A helical surface that mixes greasy side chains with charges of both signs poses an awkward problem: a binder must cover the nonpolar parts without stranding a charge or facing it with one of the same sign. The target here is a ubiquinol-cytochrome c chaperone domain-containing protein from Hyphomicrobiales, and the binder is a nanobody. Every structure and effect reported comes from computation, not measurement.

Target sequence: MIFSLFRKDPRRTTIATLYKRIATASRAPGLYAALGIPDTLEGRFEALSLHMVLVLRALRQLPQPADEVAKDLTDAFFRDMDASLREMGVGDTVVPKRMKKVAESFYGRAHAYDAPLNADDGEALALAFGRNVYGGEAPAGPLARYAFAADRGLKAMDLDTLLETGPTFPEPETFA

Starting nanobody: EVQLVESGGGLVQAGGSLRLSCVASGITFGWDYHAWYRQPPGNERDWVATIFGRYKIYADSVKGRFTVSRDNAKNTLYLQMNSLEPEDTATYYCWDFENEIWGQGTLVTVSS

Predicted starting complex, target first:
């Protein structure tokens, strides 16, 4: 059942909470300390993007209204990126150009990770992470194993669990 | 299997308006990055406008005159073009970033 626009929208609070949980998971110290994601603005964007892709993949496999949740979650992500750019002092006339680059990066990552995850192709995913997260040619096996484990766990969750309890992710240190 | 079909082009007087449509099949527009480009006669394709989520961004040459929008229920991307100038004469293309696919294009001719 889709909520009407004329009601107070508890879904907006629920989506904000879901996004915050994803963002928090993307800052887990083990991703950086054990798995070696660079602890830079760029590395944090890559980790957040990966965690967003994994949750959006799980939502795509769920029945209505999961598609509305996925839309609203994606909007929350881009609003946060926009707000972050402005807080960093990016001028109002430059923000749209920067947001275009943010969107291209995010959807490029979604595309790059979705195919290997669908194909259960650990080597391909590790290569994609090597390029996108670590900026190199070496495959990122540990991050790929983390992402597959997270993908399997998230795809086993129903919508109510995702919204009420939140997404669960493995401990990154386990894959180091 | 993914197809993009543009329509709504034609001949229009300077100062006039047109609305272009791009109908997609095999994908949904609701969560994807989509763009309009145009190719003036004898020139390269130029970016016009982009929509992703609720964000809309425009090339400087069209800002304030053009509006991109999306109707997810109809799986259709729109470009509303107002205050058209002869320099807007081009074939207009819809672009889907995820599948790296173009539509066939629709010709817009703006006469002085």
């Amino acid at each position: 059942m889709i909520f009407s626009l004329f009601r107070k929208d508890p879904r907006r609070t629920t989506i904000a909470t879901l996004y915050k949980r994803i963002a928090t998971a993307s800052r887990a110290p083990g991703l950086y300390a054990a798995l070696g994601i660079p602890d830079t603005l760029e590395g944090r964007f890559e980790a957040l993007s990966l965690h967003m892709v994994l949750v959006l993949r799980a939502l795509r496999q769920l029945p209505q209204p999961a598609d509305e949740v996925a839309k609203d979650l994606t909007d929350a992500f881009f609003r946060d990126m926009d707000a972050s750019l402005r807080e960093m002092g990016v001028g109002d006339t430059v923000v749209p150009k920067r947001m275009k680059k943010v969107a291209e990066s995010f959807y490029g990552r979604a595309h790059a990770y979705d195919a290997p995850l669908n194909a259960d192709d650990g080597e391909a995913l590790a290569l994609a992470f090597g390029r996108n997260v670590y900026g190199g040619e070496a495959p990122a096996g540990p991050l790929a194993r983390y992402a597959f484990a997270a993908d399997r766990g998230l795809k086993a969750m129903d919508l109510d669990t995702l919204l009420e309890t939140g997404p669960t992710f493995p401990e990154p240190e386990t894959f180091a | 299997e993914v197809q993009l079909v543009e329509s709504g082009g034609g001949l229009v007087q300077a100062g006039g308006s047109l609305r272009l449509s791009c109908v997609a099949s095999g994908i949904t527009f609701g969560w994807d990055y989509h763009a309009w480009y145009r190719q003036p006669p004898g020139n390269e394709r130029d970016w016009v406008a982009t929509i992703f989520g609720r964000y809309k961004i425009y090339a400087d040459s069209v800002k304030g005159r053009f509006t991109v929008s999306r109707d997810n229920a109809k799986n259709t991307l729109y470009l509303q073009m107002n205050s058209l100038e002869p320099e807007d004469t081009a074939t207009y293309y819809c672009w889907d970033f995820e599948n790296e696919i173009w539509g066939q294009g629709t010709l817009v001719t703006v006469s002085s």

Numbering is sequential along each chain, with no antibody scheme applied. The starting design, the first lead, meets the target through all three CDR loops and framework residue Trp47.

## Round 1: Y33M

Swapped into the current lead, Y33M in CDR1 does not alter predicted binding appreciably. The tyrosine hydrogen-bonds to target Lys100 and Glu104 and rests against both, along with Ala103 and Tyr107. Methionine loses the hydrogen bonds and the Lys100 contact but keeps the remaining packing, while binder Trp31 gains a hydrogen bond to target Asp75. Nonpolar coverage may matter more here than the hydroxyl. The lead keeps Tyr33.

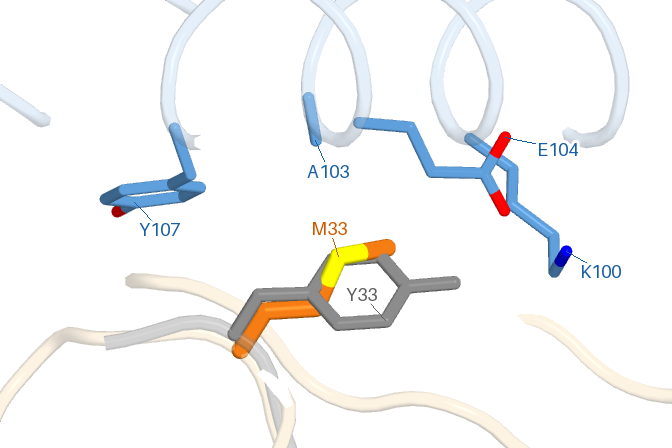
Y33M beside target Lys100, Ala103, Glu104 and Tyr107, with the old side chain gray, the new one orange and target residues blue. Each close-up shows one of several predicted models, with close polar atoms joined by dashes; the text goes by what most predictions agree on, which may be fewer bonds.

## Round 2: Y33P, F52V, F97G

Predicted affinity with Y33P, F52V and F97G: a steep decline from the current lead. No reliable binding arrangement emerges. An aromatic ring disappears from each CDR: binder Phe52 had covered target Phe78, Met99, Lys100 and Ala103, while Tyr33 and Phe97 shared target Glu104 and Tyr107. Lost packing is a plausible cause, but no single replacement can be blamed.

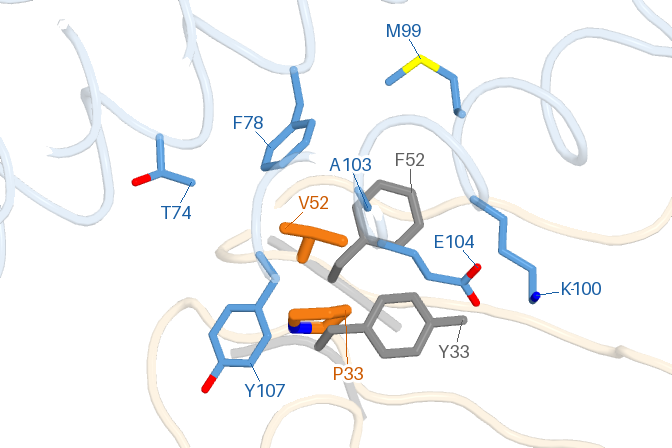
F52V and Y33P near target Phe78, Met99, Ala103 and Tyr107.

## Round 3: W31Y

W31Y in CDR1 is expected to leave the binder holding the target about as tightly. Like tryptophan, tyrosine lies against target Lys71 and keeps a backbone hydrogen bond to Tyr107; it also reaches Ala70. Either ring seems able to cover the lysine's hydrocarbon stem. Trp31 stays.

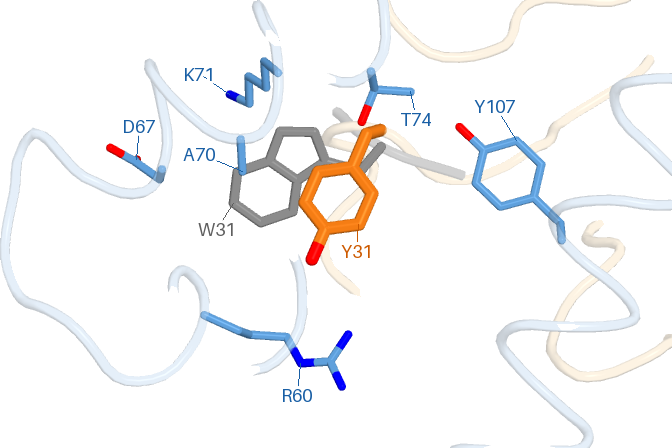
W31Y near target Ala70, Lys71 and Tyr107.

## Round 4: G30E, Y33T

Following G30E and Y33T in CDR1, modelled binding is sharply reduced. The complex becomes too uncertain to read. Binder Gly30 has no consistent target contact, though replacing a glycine can strain a loop. At 33, short, branched threonine may fail to reach target Ala103 and Tyr107 as tyrosine and methionine do. The pair is dropped, its effects unseparated.

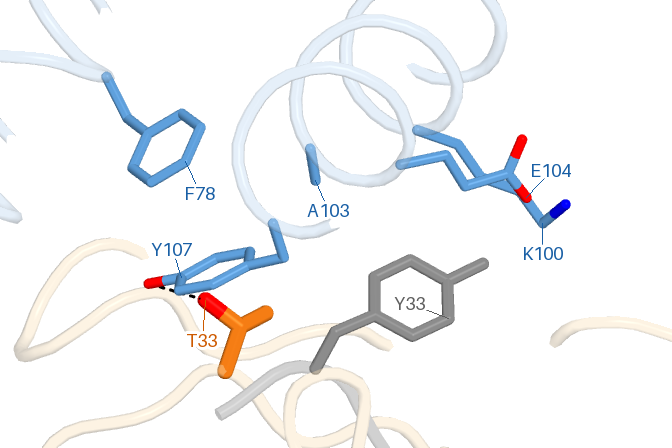
Y33T near target Lys100, Ala103, Glu104 and Tyr107.

## Round 5: Y55W

With Y55W in CDR2, the binder is predicted to hold the target far less firmly. The tyrosine sits against target Phe78, Asp82 and Met99, whereas the tryptophan variant cannot be placed with confidence. A larger double ring may not fit this space, and it lacks the hydroxyl that could suit a neighbouring aspartate. Tyr55 stays.

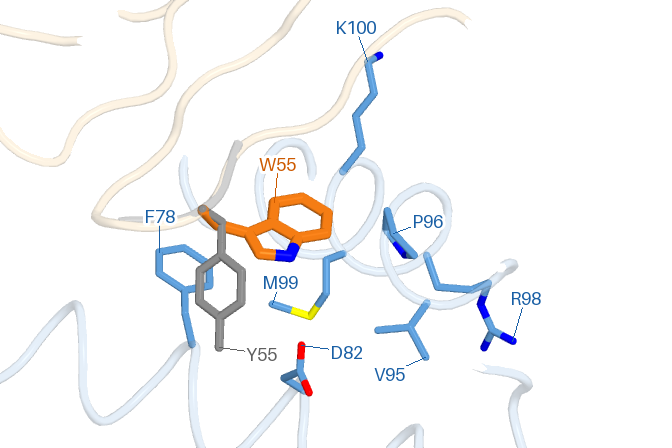
Y55W laid onto the earlier design's pose, near target Phe78, Asp82 and Met99.

## Round 6: R54S

Introduced into CDR2 of the current lead, R54S boosts predicted binding. Arginine forms a salt bridge with target Asp75 but also brings its positive charge close to target Arg79. Serine hydrogen-bonds to Lys71 and Asp75, with a further backbone bond to Asp75. A small neutral side chain apparently serves this mixed-charge patch better, engaging the aspartate without the repulsion. This variant becomes the lead.

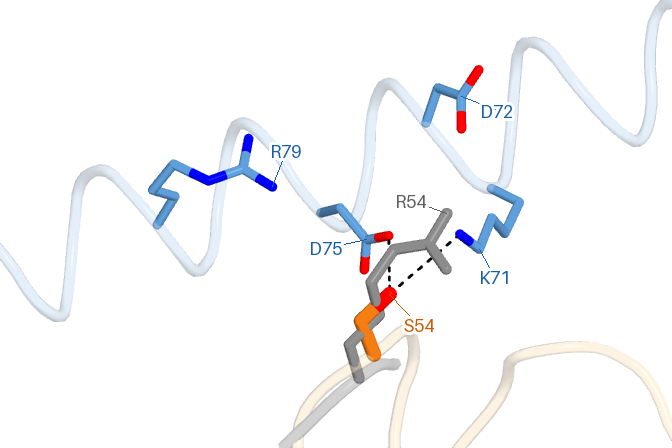
R54S among target Lys71, Asp75 and Arg79.

## Round 7: Y33T, F52Y, S54K

Computed affinity with Y33T, F52Y and S54K: far below the current lead. No dependable complex is found, and each replacement offers a possible reason. Threonine shortens the side chain covering target Ala103 and Tyr107, tyrosine brings a hydroxyl toward nonpolar Phe78, and lysine restores a positive charge near Lys71 and Arg79. None is carried forward.

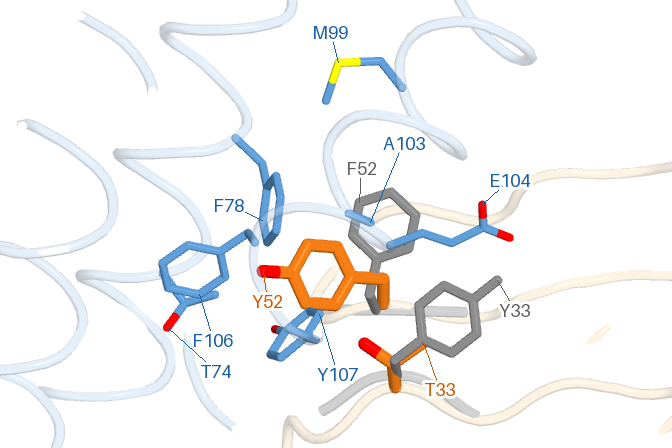
F52Y and Y33T laid onto the earlier design's pose, near target Phe78, Ala103, Glu104 and Tyr107.

## Round 8: F52S

F52S in CDR2 is expected to leave the binder gripping the target much less tightly. In the lead, the phenylalanine nestles against target Phe78 and Ala103; with serine, the binder finds no well-defined placement. This lone replacement suggests that the patch needs nonpolar bulk, which a small polar residue cannot supply. Phe52 stays.

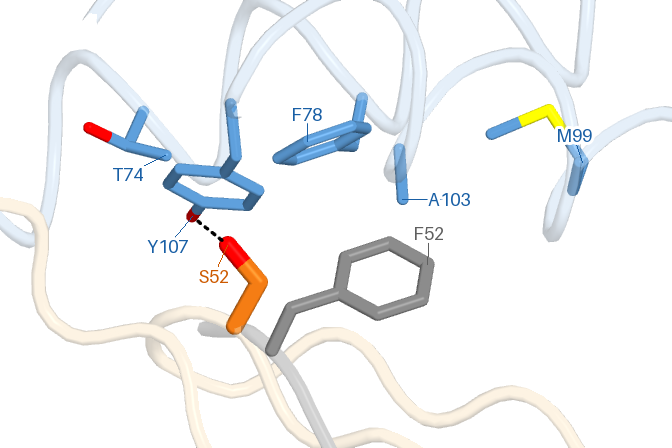
F52S near target Phe78 and Ala103.

## Round 9: S54A

Following S54A, predicted binding is reduced. Alanine keeps the backbone hydrogen bond to target Asp75 but loses the side-chain bonds to Lys71 and Asp75. The pose also shifts, with binder Trp31 leaving target Lys71 for Leu56, Tyr107 and Ala110. Serine's benefit therefore seems to involve its hydroxyl, beyond simply removing a charge. Ser54 stays.

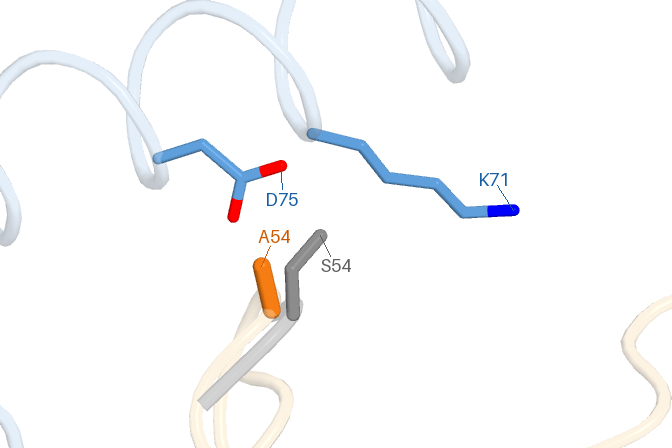
S54A beside target Lys71 and Asp75.

## Round 10: F52M, I57L

With F52M and I57L in CDR2, the modelled binder holds the target more firmly. Met52 keeps the contacts with target Phe78 and Ala103 and extends to Tyr107, perhaps because a flexible chain follows the surface better than a ring. Leu57 trades target Pro96 for Met99 while staying against Lys100. Elsewhere, binder Trp31 gains packing and a hydrogen bond at target Asp67, and Ser54 loses its bond to target Lys71. Both replacements enter the lead, their separate contributions unknown.

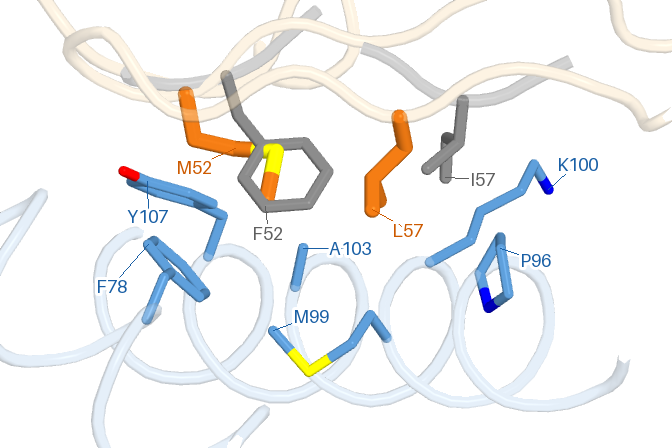
F52M and I57L near target Phe78, Pro96, Met99, Lys100, Ala103 and Tyr107.

## Round 11: F29L, M52I

Swapped into the current lead, F29L and M52I severely impair predicted binding. Ile52 still meets target Phe78 and Tyr107 but misses Ala103. Binder Asp32 loses target Tyr107, while binder Trp47 gains target Pro96. Neither residue at 29 contacts the target consistently, although the phenylalanine could support CDR1 from within. These modest contact changes do not explain so large a drop. The lead is unchanged.

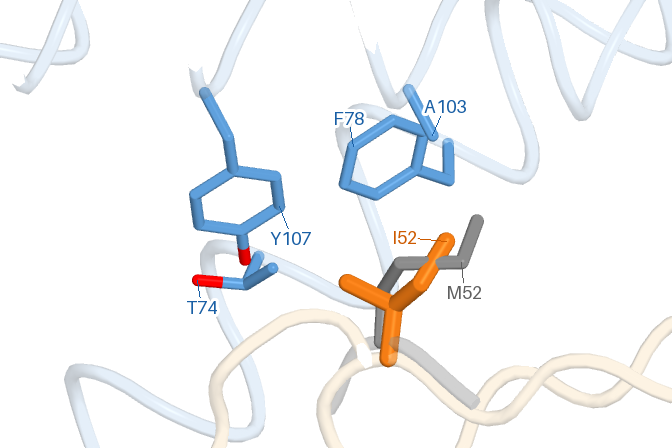
M52I near target Phe78, Ala103 and Tyr107.

## Round 12: F97V

Predicted affinity with F97V in CDR3: a large decline from the current lead. The phenylalanine spans target Glu104, Tyr107 and Gly108, and the valine variant yields no trustworthy arrangement. Glycine leaves an open stretch of helix where a flat ring can lie, and valine is probably too short to cover it. Phe97 stays.

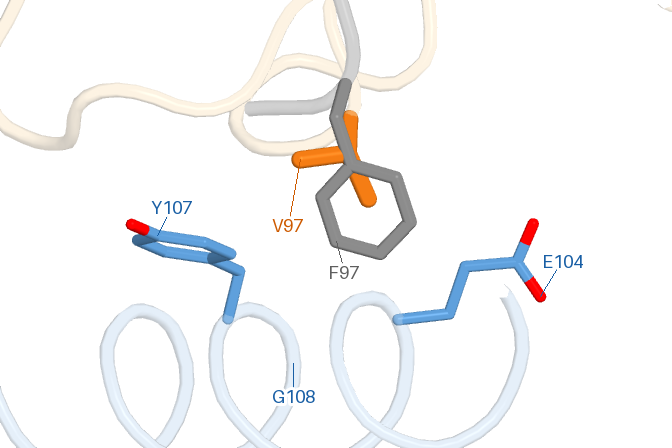
F97V facing target Glu104, Tyr107 and Gly108.

## Round 13: Y55V

Y55V is expected to leave the binder attached much less tightly. In this lead, Tyr55 lies against target Phe78, Arg79, Asp82 and Met99, hydrogen-bonds to Asp82, and makes a backbone bond to Asp75. With valine, the placement is uncertain. Since larger tryptophan also fares poorly, the site seems to favor tyrosine's particular shape and hydroxyl. Tyr55 is retained.

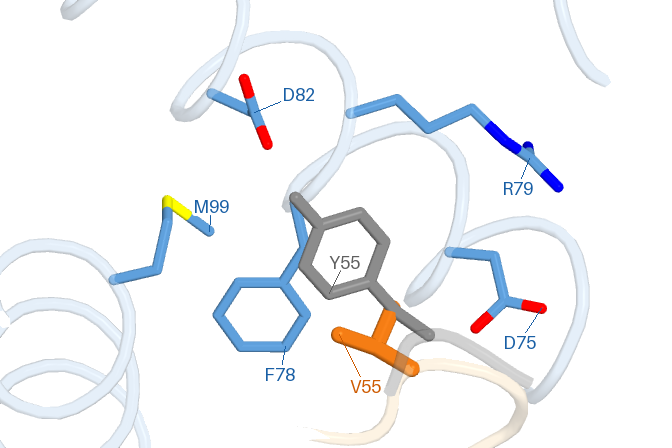
Y55V near target Asp75, Phe78, Arg79, Asp82 and Met99.

## Round 14: Y33F, L57W

Following Y33F and L57W, computed binding is greatly reduced. No convincing complex remains. Phenylalanine cannot make Tyr33's hydrogen bond to target Glu104, and tryptophan adds bulk where leucine meets target Met99 and Lys100. Methionine does without that bond in round 1, so crowding at 57 is the likelier cause, though it is not tested alone. Both are dropped.

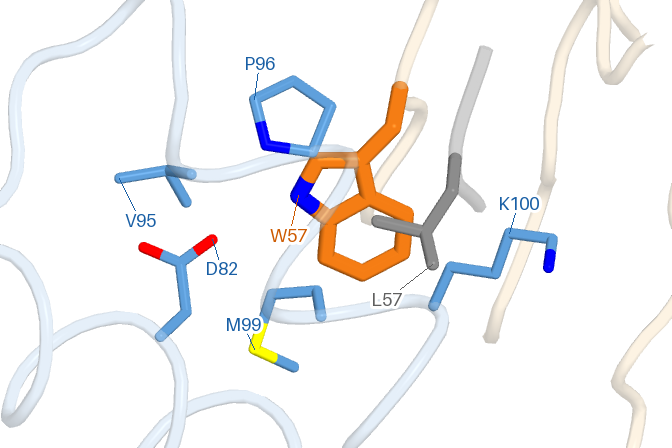
L57W near target Pro96, Met99 and Lys100.

## Round 15: G53A

With G53A in CDR2, the binder is predicted to hold the target more firmly. Glycine only grazes target Lys71, Thr74 and Asp75, whereas alanine settles against Lys71 and Thr74. Its methyl group plausibly fills a small gap and may steady the loop. In CDR3, binder Phe97 and Glu98 also gain contact with target His111. Ala53 joins the lead.

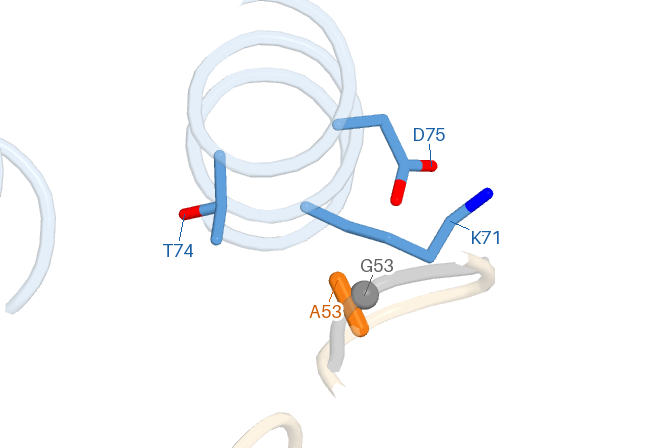
G53A beside target Lys71, Thr74 and Asp75.

## Round 16: M52I

Placed alone in the current lead, M52I barely alters predicted binding. Isoleucine again keeps target Phe78 and Tyr107 and loses Ala103. Binder Leu57 gains target Pro96, while Trp31's backbone bond to target Tyr107 and the CDR3 contacts with His111 disappear. This tolerance casts suspicion on F29L in round 11, although the lead has since acquired Ala53, which could also matter. Met52 stays.

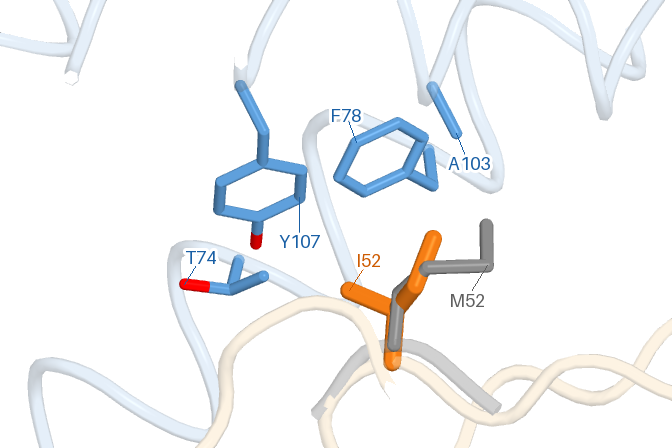
M52I near target Thr74, Phe78, Ala103 and Tyr107.

## Round 17: Y58N

Computed affinity with Y58N in CDR2: no real departure from the current lead. Tyrosine and asparagine alike only brush target Pro96, which fits a position at the rim of the interface with little packing to lose. Tyr58 stays.

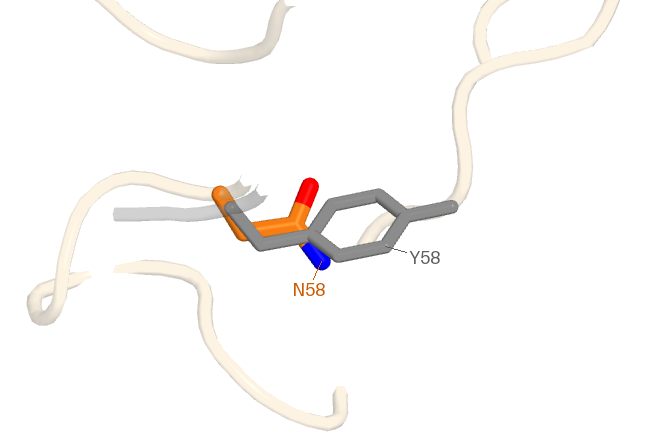
Y58N, with no target residue close enough to be drawn.

## Round 18: Y33M, L57I, E98A

Together, Y33M, L57I and E98A are expected to leave the binder holding the target more tightly. Met33 gives up the hydrogen bond to target Glu104 but still lies against Ala103, Glu104 and Tyr107. Ile57, the starting residue restored, meets target Met99 and Lys100 as leucine does. Ala98 keeps the contact with target His111 without a carboxylate, which may be costly to shield from water. The contacts do not reveal the source of the gain, and Y33M alone makes little difference in an earlier lead. All three are carried forward.

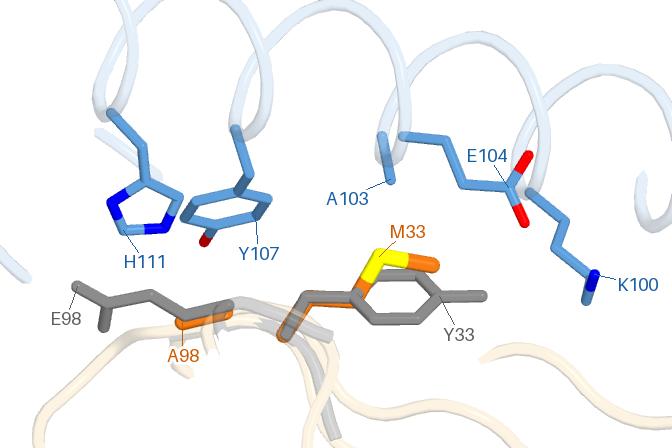
Y33M and E98A near target Ala103, Glu104, Tyr107 and His111.

## The final design

The round 18 variant is the best overall, with a confidently modelled interface and predicted binding far better than at the start. Its net replacements are Y33M, F52M, G53A, R54S and E98A.

Final nanobody: EVQLVESGGGLVQAGGSLRLSCVASGITFGWDMHAWYRQPPGNERDWVATIMASYKIYADSVKGRFTVSRDNAKNTLYLQMNSLEPEDTATYYCWDFANEIWGQGTLVTVSS

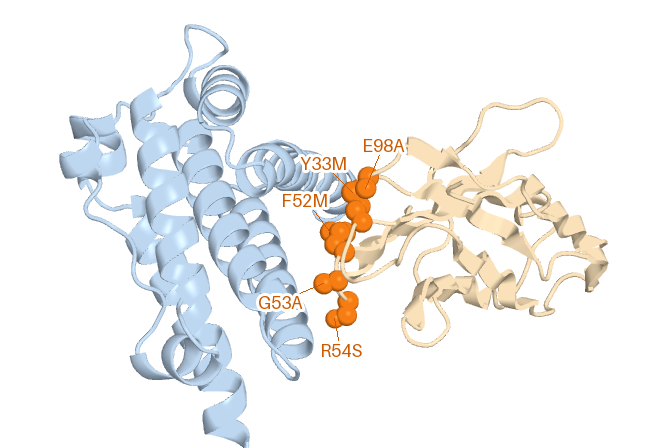
The whole final complex, with the target pale blue, the binder pale orange and side chains that differ from the start as orange spheres.

## What this target wants

The predictions favor substantial nonpolar side chains over target Phe78, Ala103 and Tyr107. Methionine suits binder positions 33 and 52, with tyrosine also workable at 33, and phenylalanine or, in one setting, isoleucine at 52. They favor phenylalanine at 97, lying across target Tyr107 and Gly108, and tyrosine at 55, combining packing on the Phe78 and Met99 patch with a hydrogen bond to target Asp82.

Near target Lys71, Thr74 and Asp75, small residues are preferred: alanine at binder position 53 for close packing, and serine at 54 for uncharged hydrogen bonding. An aromatic ring at 31 covers target Lys71, and isoleucine or leucine at 57 serves target Met99 and Lys100. Binder position 58 appears permissive.

The predictions disfavor serine at 52, valine at 55 or 97, tryptophan at 55, and either a positive charge or loss of the hydroxyl at 54. Threonine or proline at 33, tryptophan at 57 and leucine at 29 also warrant caution, though each appears only alongside other replacements.